Engineer: An aspartate beside a hydrophobic helical patch marks this site on the target, a transcription elongation factor GreA/GreB C-terminal domain-containing protein from the Patescibacteria group.

The target is: MTNFNKQQVISEVLQELEKRRLELSANVEQFKKSASESSKSTESWSDSSRSQFNMMAGAIQNDIRAVESAAILLKNSASKVAKVTGVGSLVFVEENNQEKYFFIVPESAGGFSVITDGKEIFVVALTSPIGNTLINKRLGELVLFNDRNLKIVSIL

The starting 85-residue minibinder is: SEEKEKLAEKVSKAYLSYLKNHIKDKKGAENFKSDEEVERLAFKFIGGEEDYSEFNVGPEDAKKAAEELRPLIEIMKRTIKGGLQ

Analyst: Every structure and outcome here comes from computational prediction, with nothing measured in a lab.

Engineer: In the binder, helix 1's Ala14 rests against target Asn27 and Phe31, and loop residue Glu30 against target Phe122 and Ile130. Is the predicted effect of A14S+E30I on affinity positive, negative, or null?

Analyst: Negative. No reliable pose emerges, so contacts can't tell us which substitution is responsible.

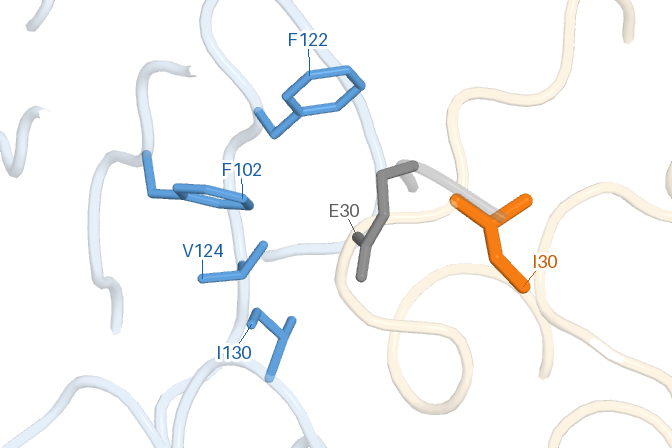
E30I is shown with target Phe102, Phe122 and Ile130, the old side chain gray, the new one orange and target residues blue. Here and below, any dashes link polar atoms that lie close in one sampled model; the discussion ignores those that don't recur across predictions.

Engineer: Binder Arg78, in helix 3, grazes target Gln52. Is R78L predicted to bind worse than the running best?

Analyst: No, they're comparable. Leucine also just brushes that glutamine, suggesting the charge adds little.

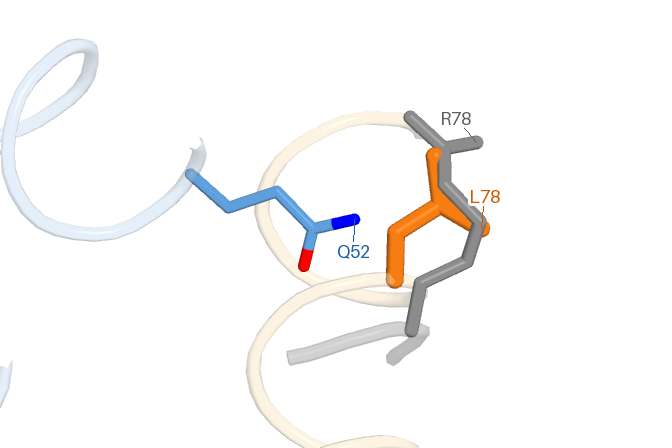
R78L is shown with target Gln52.

Engineer: In helix 1, binder Leu7 lies against target Trp45, while binder Asn21 hardly reaches target Glu23. Which direction does predicted binding move with L7Y+N21R?

Analyst: Downward, with no dependable pose. Either larger side chain might crowd the interface.

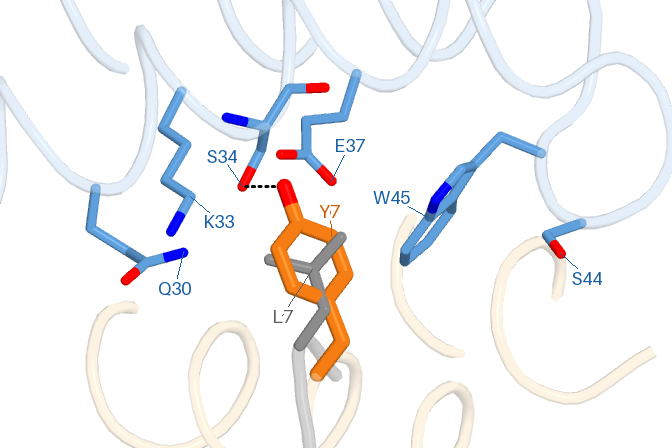
L7Y is shown with target Ser34, Glu37 and Trp45.

Engineer: Binder Ala8 has no lasting contact, but Tyr18 on the same helix touches target Leu24, Met56 and Ile60 and hydrogen-bonds to target Asp63. Should I worry about A8K+Y18R?

Analyst: Yes, binding is predicted to worsen greatly. The pose is uncertain, but putting charge on that hydrophobic patch is a plausible cause.

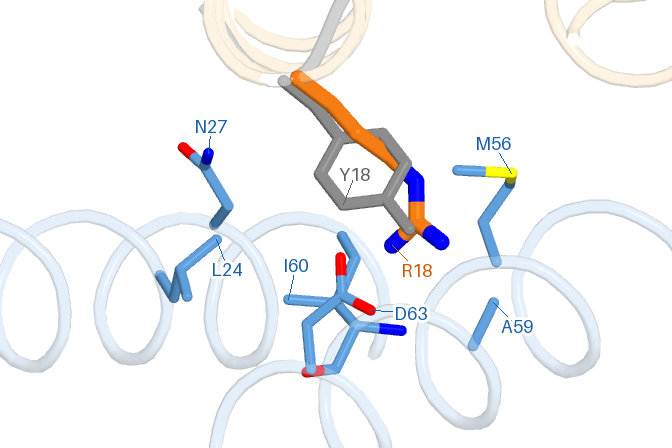
Y18R is overlaid on the earlier pose, with target Leu24, Met56, Ile60 and Asp63.

Engineer: Helix 1's Lys10 and Lys24 meet target Gln30 and Gly111, respectively. Is the expected effect of K10E+K24R positive, negative, or null?

Analyst: Null. Both keep their partners, although the pose shifts and binder Tyr18 loses its hydrogen bond. Neither contact seems to require lysine.

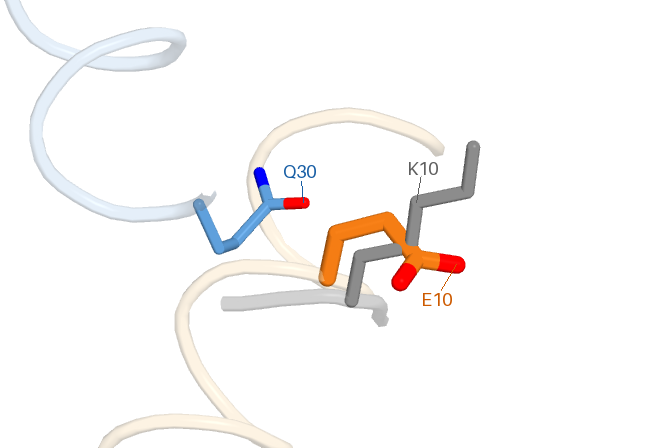
K10E is shown with target Gln30.

Engineer: R78K+I80R changes helix 3's Arg78, which skims target Gln52, and Ile80, which has no stable partner. Is its predicted binding worse than the running best's?

Analyst: No, about the same. Neither new residue holds a target contact, which may explain the tolerance.

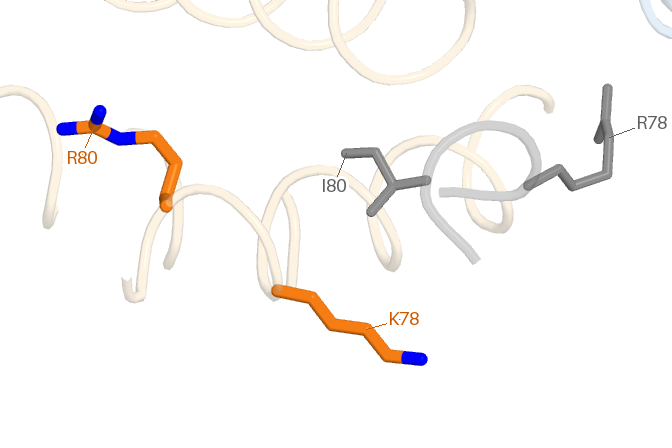
R78K+I80R is shown with the old binder overlaid on the new pose.

Engineer: Helix 1's Lys4 also lacks a regular partner. Which way does modelled binding move with K4L+R78K?

Analyst: Sharply downward, without a trustworthy pose. R78K is tolerated alongside I80R, so suspicion falls on K4L, but the contacts offer no explanation.

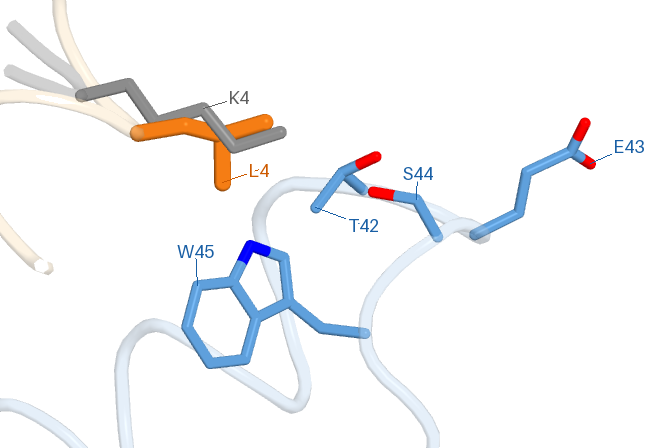
K4L is shown with target Glu43, Ser44 and Trp45.

Engineer: Helix 1's Tyr15 touches target Phe31 and Met56, and binder Asp25 hydrogen-bonds to the backbone of target Ser108, Ala109 and Gly110. Should I worry about Y15F+D25E?

Analyst: Yes, predicted binding weakens, and the placement is unresolved. Glutamate's extra carbon could misalign the carboxylate with that loop, though the substitutions aren't separated.

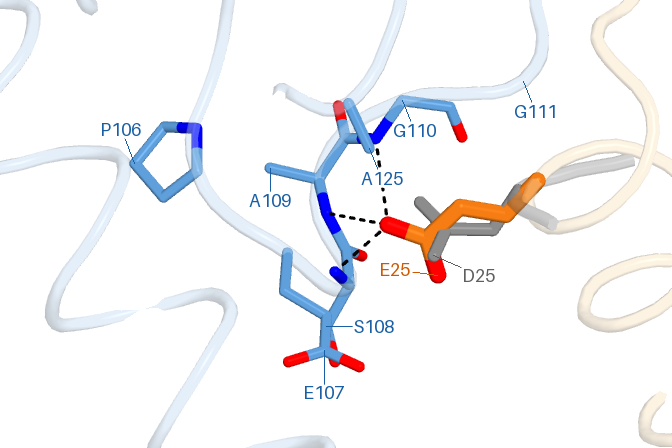
D25E is shown with target Ser108, Ala109 and Gly110.

Engineer: E30Y+R78H replaces the binder's loop glutamate, by target Phe122 and Ile130, and its arginine near target Gln52. Is the computed effect positive, negative, or null?

Analyst: Negative, so the start remains the running best. There's no convincing pose. Both variants replacing binder Glu30 suffer, hinting that its carboxylate matters.

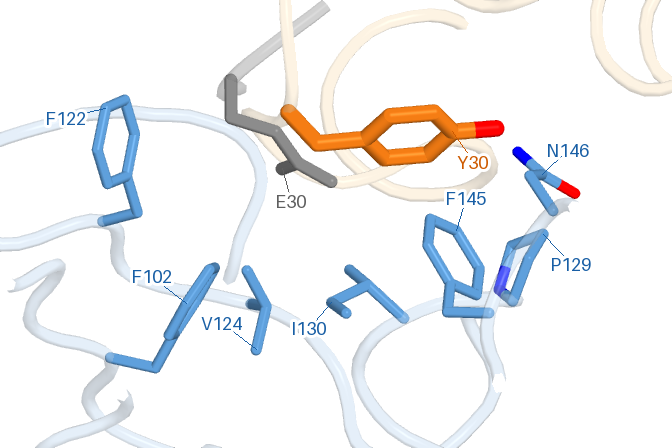
E30Y is shown with target Phe102, Phe122 and Ile130.

Engineer: Helix 3's Thr79 hydrogen-bonds to target Gln52 and touches target Phe53, while binder Tyr15 meets target Phe31 and Met56. Is Y15F+T79I expected to bind worse?

Analyst: No, better, and it becomes the running best. Binder Phe15 keeps target Met56, and binder Ile79 nestles against target Gln52 and Phe53. A nonpolar side chain may suit that aromatic neighbor, but either substitution could contribute.

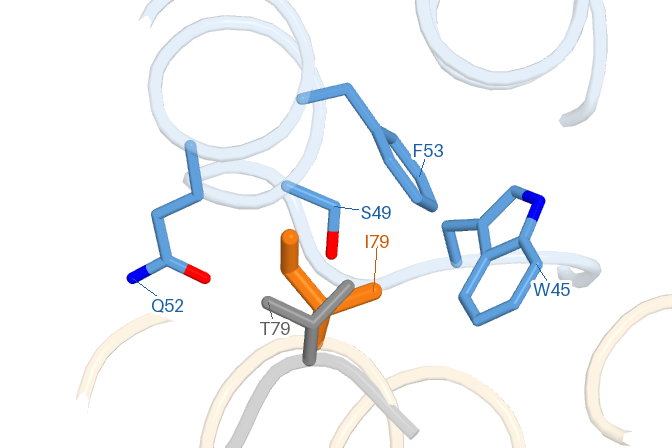
T79I is shown with target Gln52 and Phe53.

Engineer: Helix 1's Ser17 hydrogen-bonds to target Glu23, and binder Asp25 grips the target's loop backbone. Where does predicted binding go with S17N+D25E?

Analyst: Far downward, with no settled pose. D25E again accompanies a loss, consistent with the loop needing the shorter side chain, though S17N may also hurt.

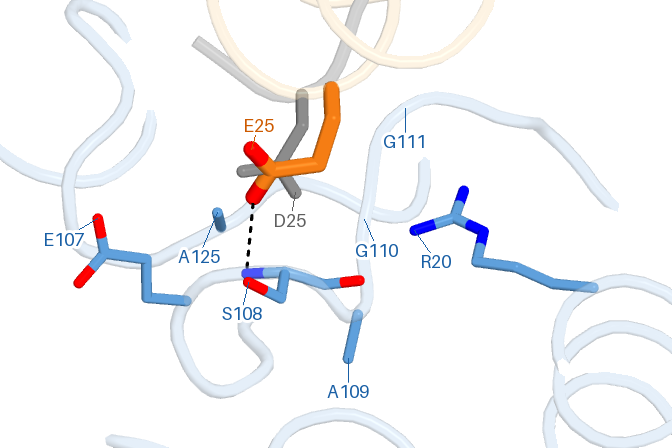
D25E is shown with target Arg20, Ser108, Ala109 and Gly110.

Engineer: Binder Gly83, in helix 3, scarcely meets target Trp45. I'm worried G83I might wreck binding. Should I be?

Analyst: No, it's predicted to enhance it, and it carries forward. Binder Ile83 lies against target Trp45 and Phe53, probably covering aromatic surface that glycine cannot.

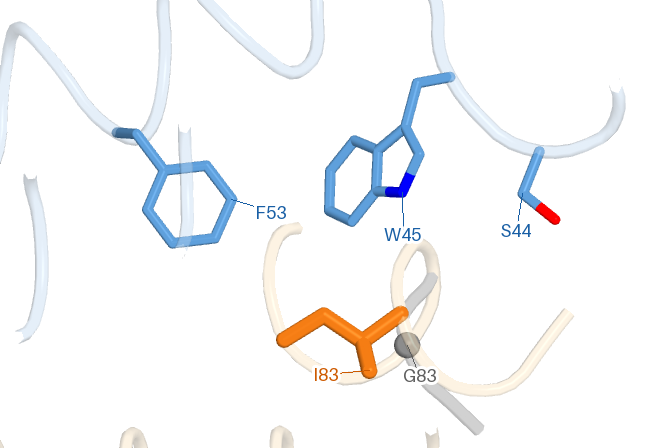
G83I is shown with target Trp45 and Phe53.

Engineer: Helix 1's His22 hydrogen-bonds to target Asp63, and helix 3's Met76 contacts target Phe31 and Met56. Is the predicted effect of H22K+M76Y positive, negative, or null?

Analyst: Strongly positive, and both are kept. Binder Lys22 forms a salt bridge with target Asp63, while binder Tyr76 only grazes target Met56. Binder Glu30 also gains a salt bridge to target Lys100, though it sits near like-charged target Glu95. Lysine, more reliably charged than histidine, plausibly suits the aspartate, but its share isn't isolated.

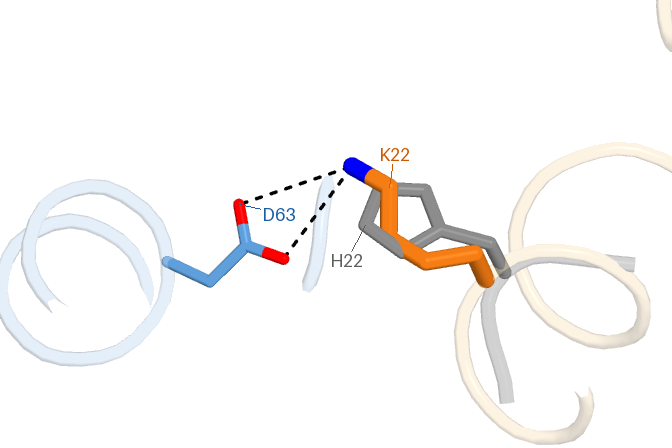
H22K is shown with target Asp63.

Engineer: Binder Phe15 now touches target Phe31 and Met56, and binder Tyr18 spans target Leu24, Met56, Ile60 and Asp63. Is F15P+Y18R predicted to bind worse than the running best?

Analyst: Yes, far worse. Binder Pro15 keeps both partners, and binder Arg18 forms a salt bridge with target Asp63 while lying along target Met56, Ala59 and Ile60. Proline may strain helix 1, and arginine may be a poor replacement for an aromatic ring.

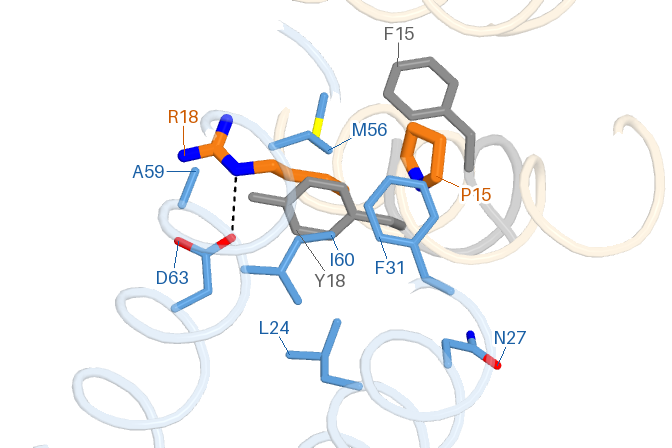
F15P+Y18R is shown with target Phe31, Met56, Ile60 and Asp63.

Engineer: In helix 3, binder Leu72 touches target Met56, and binder Ile75 touches target Gln52, Met55 and Met56. Which direction does computed binding move with L72V+I75R?

Analyst: It stays about flat, so neither is kept. Both retain their partners, and arginine adds a hydrogen bond to target Gln52. Its long carbon stem probably stands in for isoleucine.

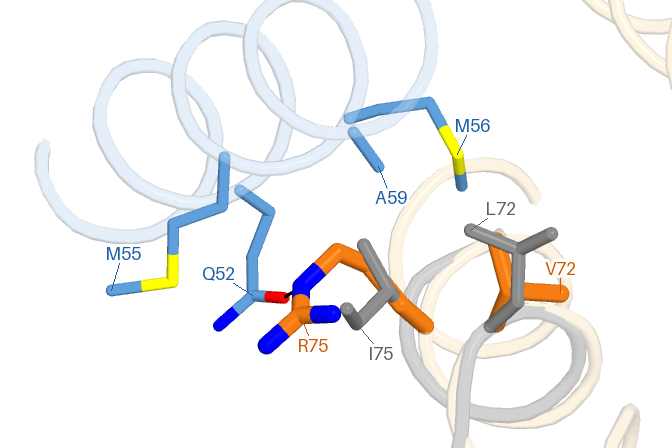
L72V+I75R is shown with target Gln52, Met55 and Met56.

Engineer: Binder Asp61, in helix 3, sits against target Pro129. Should I worry about D61Q?

Analyst: No, it seems to leave predicted binding alone, and the running best stands. Glutamine keeps the contact, which apparently needs no charge.

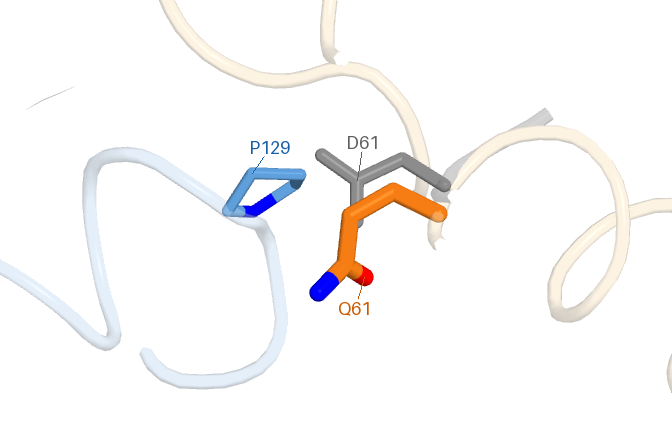
D61Q is shown with target Pro129.

Engineer: Which design is best overall?

Analyst: The one carrying Y15F+H22K+M76Y+T79I+G83I, with a confidently modelled interface and far better predicted binding than the start: SEEKEKLAEKVSKAFLSYLKNKIKDKKGAENFKSDEEVERLAFKFIGGEEDYSEFNVGPEDAKKAAEELRPLIEIYKRIIKGILQ

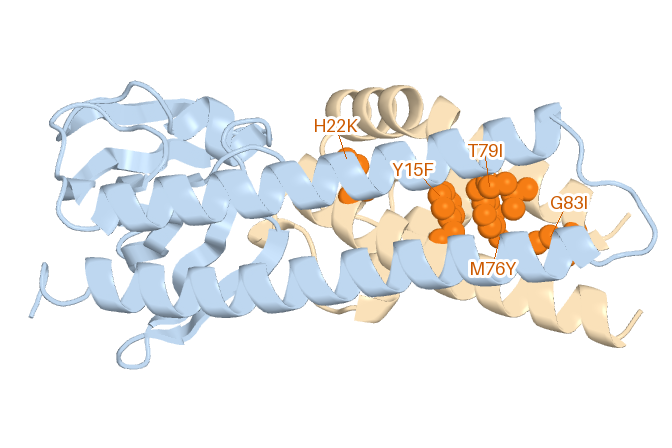
The final complex shows the target in pale blue, the binder in pale orange and side chains differing from the start as orange spheres.

Engineer: What does this target want from a binder?

Analyst: The predictions favor aromatic residues at binder positions 15 and 18, over the patch around target Met56, with binder Tyr18 and Lys22 engaging target Asp63. They favor a short aspartate at binder position 25 for the target's loop backbone, and glutamate at 30, near target Lys100 and Arg148. On helix 3, they favor isoleucine at 79 and 83, near the target's aromatics. Only G83I shows a benefit in isolation, though its contacts don't clearly persist in the final model.

Binder positions 10, 24, 61, 72, 75 and 78 appear more forgiving. Judging from paired substitutions, avoid proline within helix 1, arginine at 18, a longer acid at 25, bulky uncharged residues at 30 and probably leucine at 4.